# Editing a minibinder against precorrin-2 dehydrogenase

Target, precorrin-2 dehydrogenase: MLPLTFIPATPVLLVGGGPAFEKRRALLQAAGIARLTICGTRPDAAALDAARLVFGAGLSDEDNEWLAAEARARGIPVNIEDVPHLCDVHVPSIVRRGELLLTISTAGGAPALSVALREWLSEQFGPEWADHMEEMAALRRRLRAAGAKPPEIIAAMRAHLAAAAWPPLA

Starting minibinder: SRLLNLLADFAREARRLGKRHGQSSDQEETYREIKRIAASTGGDSVEALRRLTAYFLRVYAGSPKAVEDIARYAEEVIARQ

The predicted pose of the binder on its target:
Amino acid sequence: MLPLTFIPATPVLLVGGGPAFEKRRALLQAAGIARLTICGTRPDAAALDAARLVFGAGLSDEDNEWLAAEARARGIPVNIEDVPHLCDVHVPSIVRRGELLLTISTAGGAPALSVALREWLSEQFGPEWADHMEEMAALRRRLRAAGAKPPEIIAAMRAHLAAAAWPPLA
Amino acid sequence: SRLLNLLADFAREARRLGKRHGQSSDQEETYREIKRIAASTGGDSVEALRRLTAYFLRVYAGSPKAVEDIARYAEEVIARQ
Repeated sequence: MLPLTFIPATPVLLVGGGPAFEKRRALLQAAGIARLTICGTRPDAAALDAARLVFGAGLSDEDNEWLAAEARARGIPVNIEDVPHLCDVHVPSIVRRGELLLTISTAGGAPALSVALREWLSEQFGPEWADHMEEMAALRRRLRAAGAKPPEIIAAMRAHLAAAAWPPLA
Repeated sequence: SRLLNLLADFAREARRLGKRHGQSSDQEETYREIKRIAASTGGDSVEALRRLTAYFLRVYAGSPKAVEDIARYAEEVIARQ
């Protein structure tokens, strides 16, 4: 599995309805996707052509196969909920703390292990880690604005982490 | 701050002890409570730990075993202050 992330500017097409769709919509909203197109039924060619990533959720078997075929014909990666052979990309287990992102992938081979690891990481790195992440990001911005070079920035950020001693990292 | 680190570490262990006995608590609500305690105790680690202990004793009141484990853990942590 290649561990890459899509940036917020990625044009995403979400197709479907019902609880599975709402779960995917919530995921994409939490990811900060700035350009989200939603279709309750089969999208038109213009919507497909504008997309760089396609999600299908809560669709019929026929619509799942149609959507995957249309995305793949355009060279666009697709994820169809609960249909592994129609997926070009996987959604991992996720712990999100503001811009801090922790993920677990077992390539679909060990879902119970993936859930257990996600739960353990969520307990180790609580909601305070959103504030810790912002503090580190703000420090980096201040150092860059002051003209610090990458080695100096890394050293200062390491020193800050050591001094902060945020559990469980310390 | 050192006090916030102490309270966050305490809360992580208290949640683990509660889970042993089938108890759960909301992480966001717990973090809000930690911030309130830290702001109101002015760096008094013992008082802050006592307030956070009382919070978990209320959250886990349905489990005498969880209450016992957390009270014992709190006593140990307070003794180190």

All structures and binding outcomes described here were estimated by computation, and none was measured.

## Trial 1: N5L and K19V

The binder edits N5L and K19V appeared to leave predicted affinity far lower than that of the starting design, which remained the incumbent.

Both positions lay on the binder's first helix. N5 had hydrogen-bonded to the backbone of target loop residues A164 and A165 while resting against W166 and P167. Binder K19 had formed a salt bridge with the target's E123. Leucine is about the size of asparagine but has no side-chain hydrogen bonds to offer, and valine has neither lysine's reach nor its charge. The variant could not be placed reliably on the target, and either loss might have been responsible.

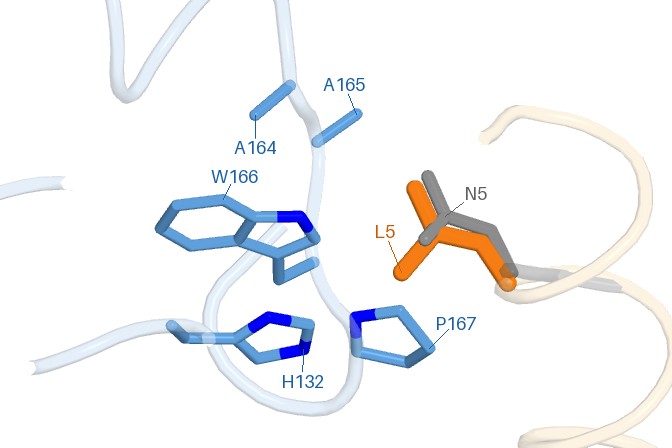
N5L overlaid on the incumbent's pose, with the old side chain gray, the new one orange, and target residues H132 and A164 to P167 blue. Throughout, dashed lines are the polar contacts of just the one model drawn; a bond that most other predictions lack is treated as absent in the text.

## Trial 2: R12Y

With R12Y made, binding was predicted to be far poorer than the incumbent's, and the edit was dropped.

R12, also on the binder's first helix, had lain against E123 and Q124 in a target helix. Arginine is long, flexible and positive, a natural neighbour for a glutamate even without a salt bridge. Tyrosine gave no trustworthy bound arrangement, perhaps because a rigid, neutral ring could not follow the same surface.

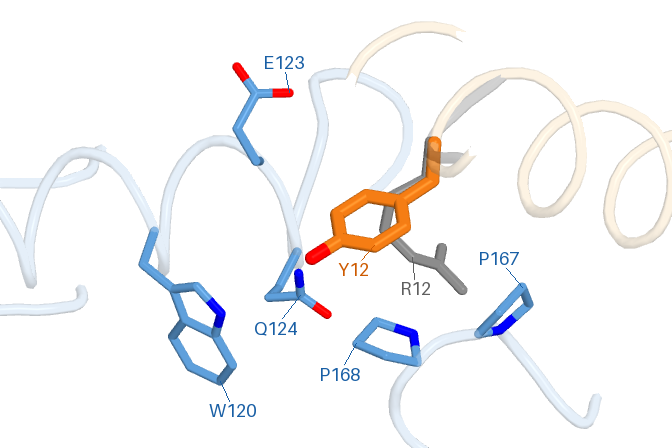
R12Y overlaid on the incumbent's pose, with target residues W120, E123, Q124, P167 and P168.

## Trial 3: N5S and D9E

Under N5S and D9E, the modelled interaction was disfavoured, and the incumbent stayed.

Serine can form hydrogen bonds, but it may have been too short to reach the target backbone as N5 had. One helical turn along, binder D9 had rested on the target's P167, and glutamate kept its charge while adding length. The new contacts were uncertain, and the two effects could not be separated.

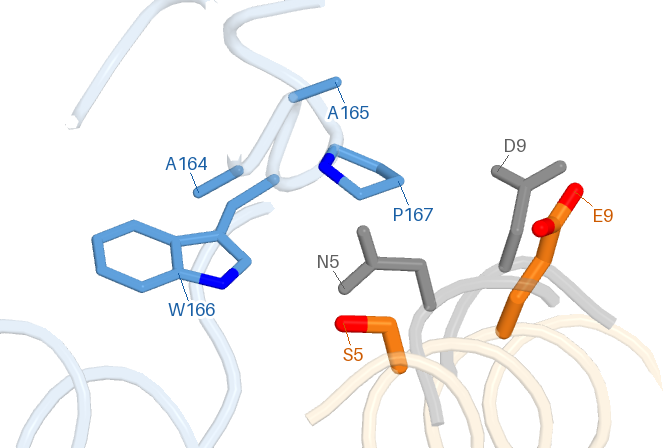
N5S and D9E with target residues A164 to P167.

## Trial 4: R12P

For the R12P variant, the computed strength of binding shrank sharply, so the incumbent was kept.

Proline removed the long side chain that had met the target's E123 and Q124. It also lacks the backbone hydrogen needed within a helix, so it may have distorted the first helix too. No dependable complex emerged to distinguish these explanations.

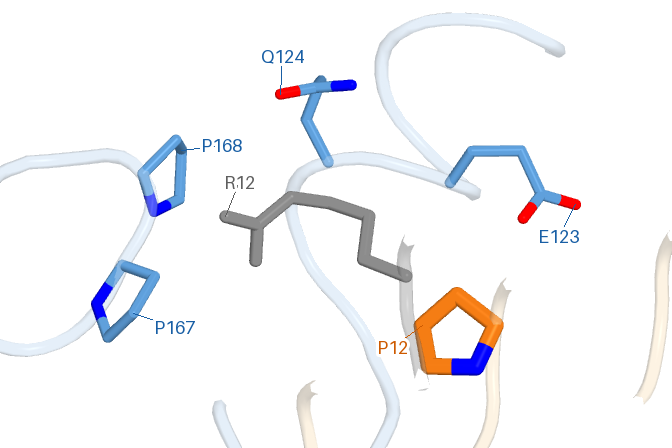
R12P with target residues E123, Q124, P167 and P168.

## Trial 5: D9S and R16Q

The thing to know about D9S and R16Q was that they left the predicted interaction about where it had been. Neither was carried forward.

Serine only grazed the target's P167, where D9 had sat more snugly. At binder position 16, on the same helix, neither arginine nor glutamine kept up a target contact. The charge and fuller packing of D9 therefore seemed dispensable, at least in this pairing.

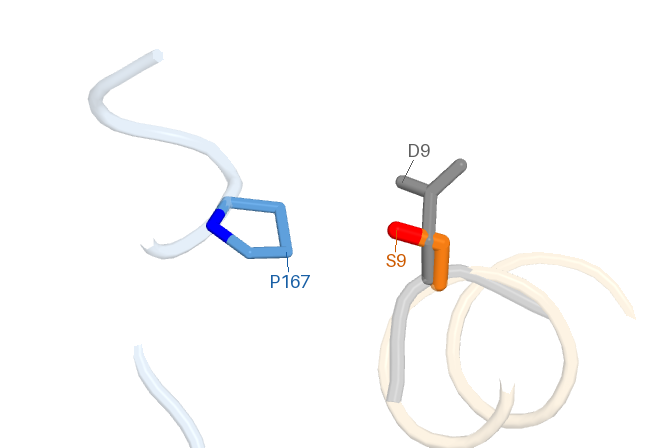
D9S with target residue P167.

## Trial 6: N5R and E13R

N5R and E13R seemed to leave modelled affinity much lower, and the incumbent held.

Arginine put a long, charged group where N5's compact amide had met the backbone of target A164 and A165. Binder E13, on the first helix, had no lasting target partner. That made N5R the likelier cause, although the variant's placement was unresolved and the charge reversal at position 13 could have contributed.

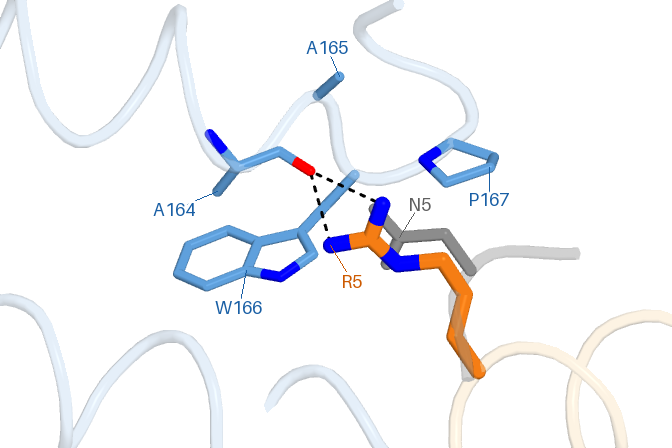
N5R with target residues A164 to P167.

## Trial 7: N5F and D9W

Once N5F and D9W were made, binding was expected to be far poorer, and both were set aside.

Two small polar binder residues that had shared the target's P167 became large aromatics. Such rings often stack well on proline, but here no convincing complex resulted. Crowding and the loss of N5's hydrogen bonds were both plausible reasons.

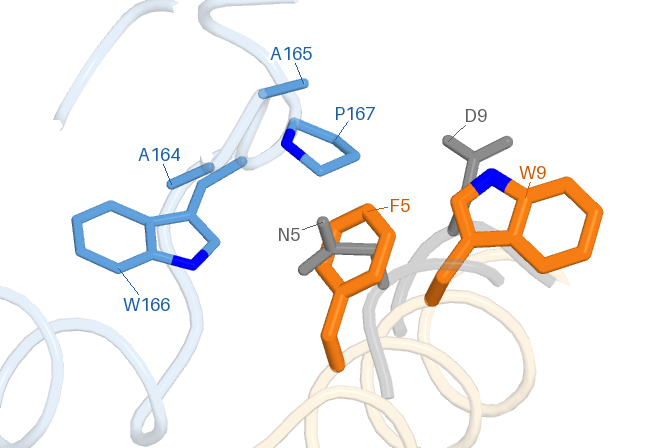
N5F and D9W with target residues A164 to P167.

## Trial 8: N5K

Under N5K, interaction with the target was predicted to be strongly disfavoured, leaving the incumbent in place.

This edit isolated binder position 5, and it was enough to make the binding mode uncertain. Lysine can donate hydrogen bonds, but from the end of a long, mobile chain. The target backbone at A164 and A165 probably called for asparagine's particular reach and geometry, a reading consistent with the leucine, serine, arginine and phenylalanine variants.

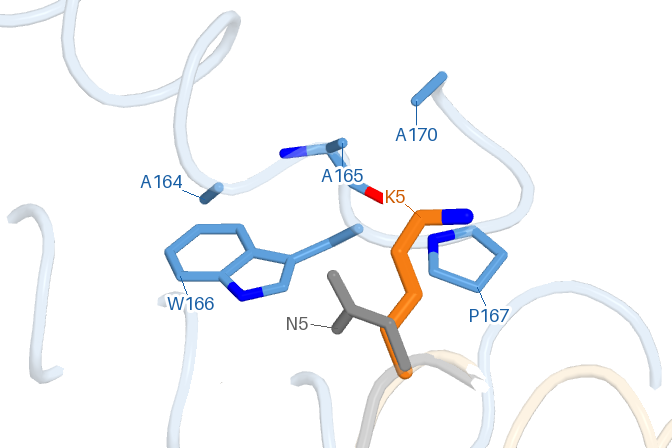
N5K overlaid on the incumbent's pose, with target residues A164 to P167 and A170.

## Trial 9: R12N and Y31I

For R12N with Y31I, predicted binding strength fell steeply, and neither edit was kept.

Y31, on the binder's second helix, had lain against target P127 and E128 and hydrogen-bonded to D131. Isoleucine has neither the flat ring nor the hydroxyl. Asparagine at binder position 12 was probably too short to cover target E123 and Q124. With both helices altered and no reliable placement, the loss could not be assigned to either edit.

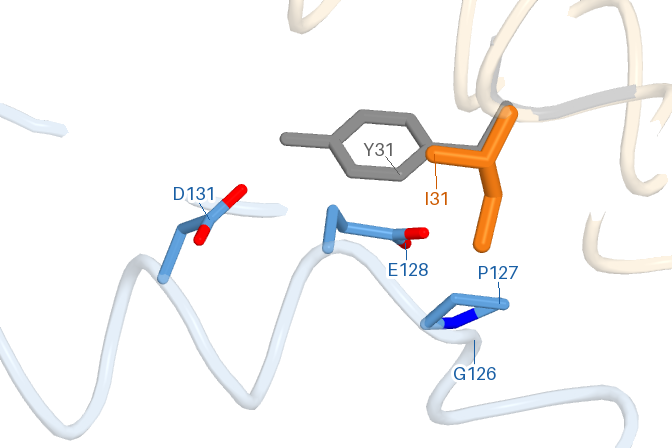
Y31I overlaid on the incumbent's pose, with target residues G126, P127, E128 and D131.

## Trial 10: N5R and A79R

The main point about N5R and A79R was that they greatly weakened the computed interaction. The incumbent was unchanged.

A79, on the binder's fourth helix, had made no consistent target contact, whereas N5R again removed the amide that bonded to the target loop. The complex was poorly defined. Similar results with two different companion edits pointed towards N5R, though neither trial isolated it.

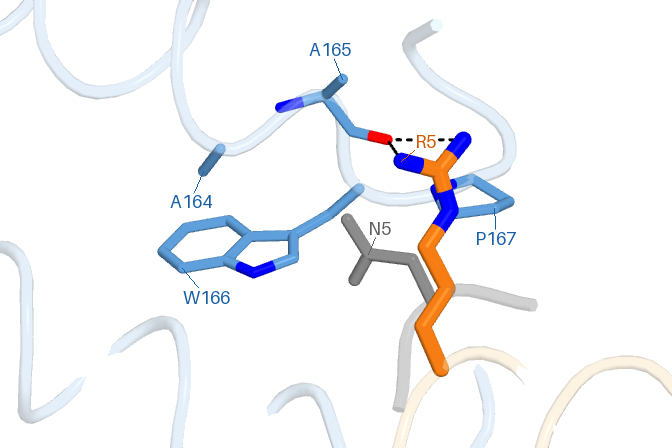
N5R with target residues A164 to P167.

## Trial 11: R16Q

R16Q alone appeared to leave predicted affinity lower, and it was not retained.

Binder R16 had no regular partner on the target, and the variant could not be positioned with confidence, so the contacts did not explain this result. Losing a positive charge might have reduced attraction to an acidic surface, but the same edit alongside D9S had made little difference in trial 5.

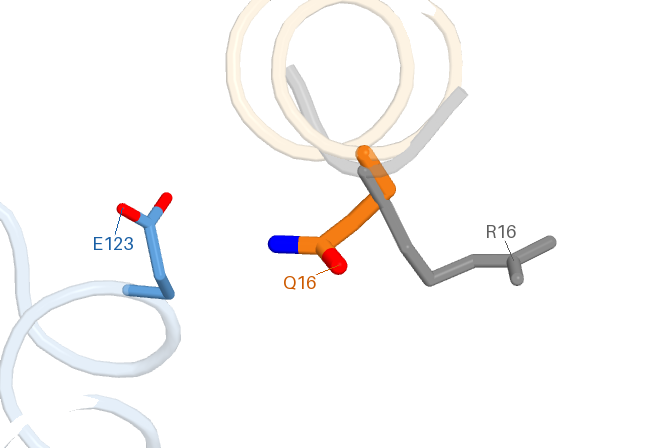
R16Q with target residue E123.

## Trial 12: E28D and R36A

With E28D and R36A made, binding was predicted to be far better. This variant became the incumbent, and both edits were carried forward.

Both sat on the binder's second helix. E28 had leaned on the target's P127, whereas the shorter aspartate only brushed it. Neither arginine nor alanine at binder position 36 engaged the target steadily. These contacts did not account for the gain. Aspartate may have held its charge farther from nearby target acids, or alanine may have steadied the helix, but neither edit was tested alone.

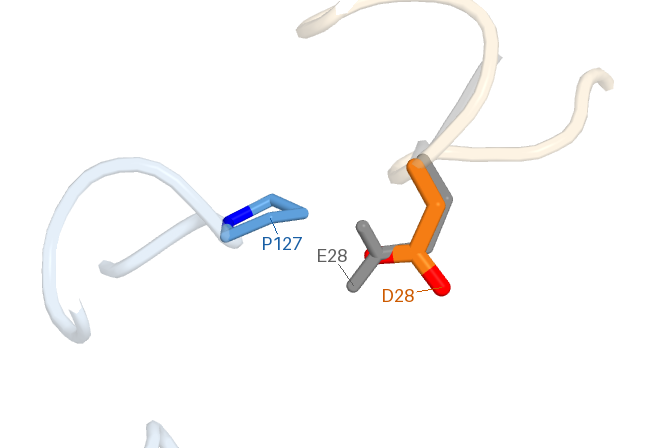
E28D with target residue P127.

## Trial 13: Y31I

Under Y31I, the modelled interaction was heavily disfavoured relative to the new incumbent, which stayed.

In that incumbent, binder Y31 had lain across target P127, E128 and D131 and hydrogen-bonded to D131. Isoleucine preserved hydrophobic character yet gave no credible bound structure. This single edit showed that the tyrosine mattered to the prediction, without separating the ring's contribution from the hydroxyl's.

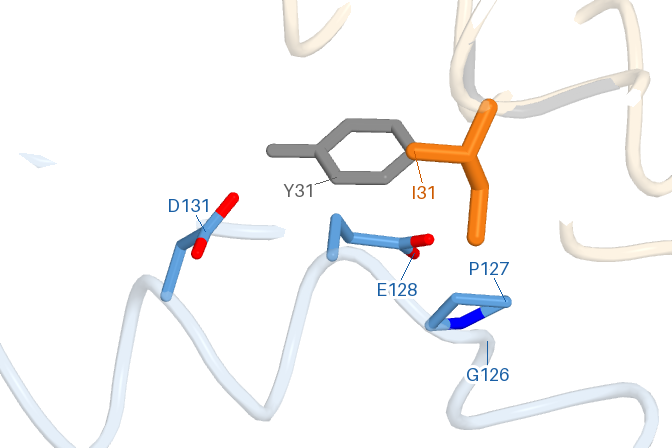
Y31I overlaid on the incumbent's pose, with target residues G126, P127, E128 and D131.

## Trial 14: R15D

For the R15D variant, the expected strength of binding shrank greatly, and the edit was discarded.

R15, on the binder's first helix, had formed a salt bridge with the target's E123. Aspartate shortened the side chain and reversed its charge, probably turning attraction into repulsion, although the variant's own contacts could not be established.

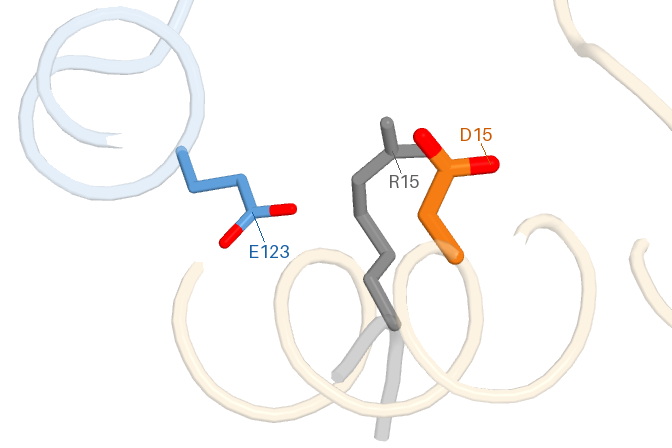
R15D with target residue E123.

## Trial 15: K19L and Y31I

The thing to note about K19L and Y31I was that they severely weakened the predicted interaction, so the incumbent stood.

Binder K19 had only skimmed target E119 and E123 in this incumbent, while Y31 had supplied packing and the hydrogen bond to target D131. No clear binding mode remained. Because Y31I alone had already caused a large loss, the trial said little about leucine at position 19.

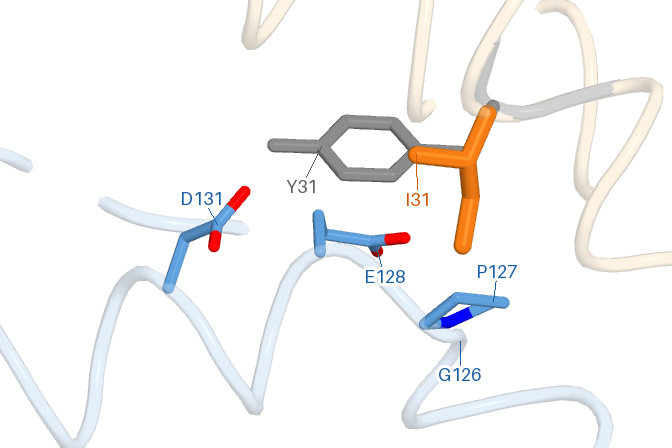
Y31I overlaid on the incumbent's pose, with target residues G126, P127, E128 and D131.

## Trial 16: A8I

A8I seemed to leave computed affinity higher, and it joined E28D and R36A in a new incumbent.

A8, on the binder's first helix, had scarcely reached target E128 and P167. Isoleucine settled against E128. Although glutamate ends in a charge, its stem offers nonpolar carbons, and the larger side chain plausibly filled space beside them that alanine had left open.

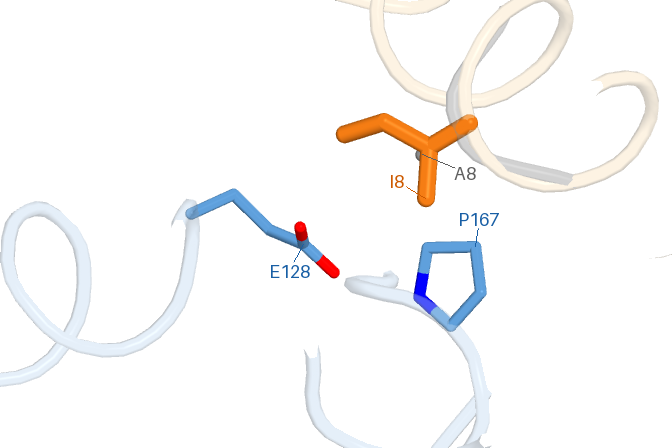
A8I with target residues E128 and P167.

## Trial 17: R12M

When R12M was made, binding was predicted to be far poorer, and the incumbent kept its arginine.

Methionine retained much of the length and flexibility with which R12 had covered target E123 and Q124, yet the variant found no reliable placement. Together with the tyrosine, proline and asparagine variants, this suggested that arginine's charged tip mattered as well as its shape.

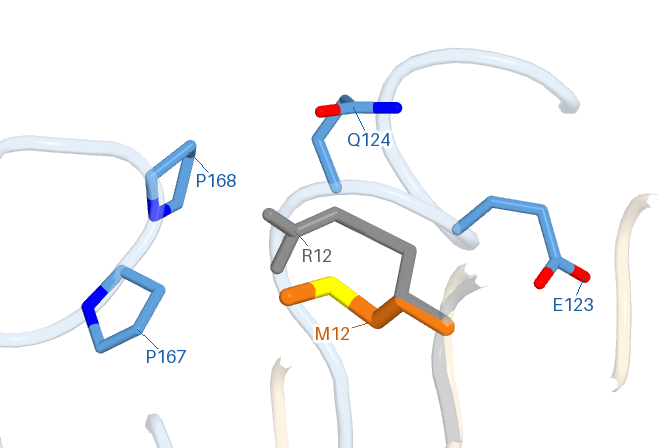
R12M overlaid on the incumbent's pose, with target residues E123, Q124, P167 and P168.

## The best design and what the predictions favoured

The best design carried A8I, E28D and R36A. Its predicted binding ranked far above that of the start, and its interface was modelled with confidence.

Final sequence: SRLLNLLIDFAREARRLGKRHGQSSDQDETYREIKAIAASTGGDSVEALRRLTAYFLRVYAGSPKAVEDIARYAEEVIARQ

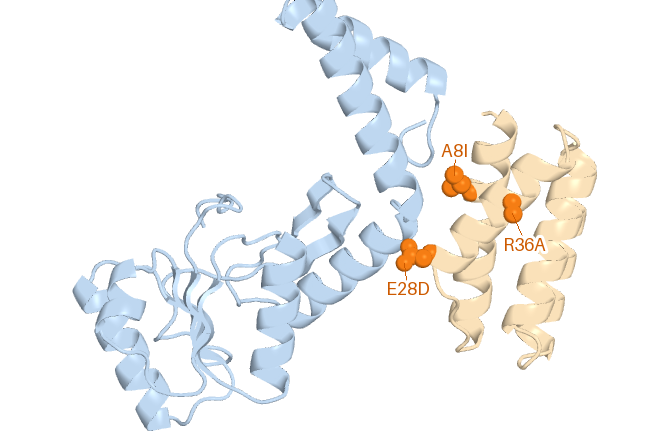
The whole final complex, with the target pale blue, the binder pale orange, and the side chains changed by A8I, E28D and R36A as orange spheres.

The predictions favoured a binder with four particular side chains, each supported by a single-edit trial. Asparagine at position 5 bonded to the backbone of target A164 and A165. Arginine at 12 lay along target E123 and Q124, and arginine at 15 paired with E123. Tyrosine at 31 covered target P127 and E128 and bonded to D131.

Around these, the predictions preferred isoleucine to alanine at binder position 8, against target E128, and favoured binder D28 and A36 as a pair. Binder K19 formed another salt bridge with target E123, and binder Q27 hydrogen-bonded to target S122 and rested on P127, suggesting a positive residue and a polar one respectively, though K19 was never edited alone and Q27 never at all. Binder position 9 accepted serine in one pairing.

The changes to avoid, by these predictions, were replacing the compact amide at 5, putting a neutral residue at 12 or an acid at 15, swapping R16 alone for glutamine, and trading the tyrosine at 31 for a branched aliphatic side chain.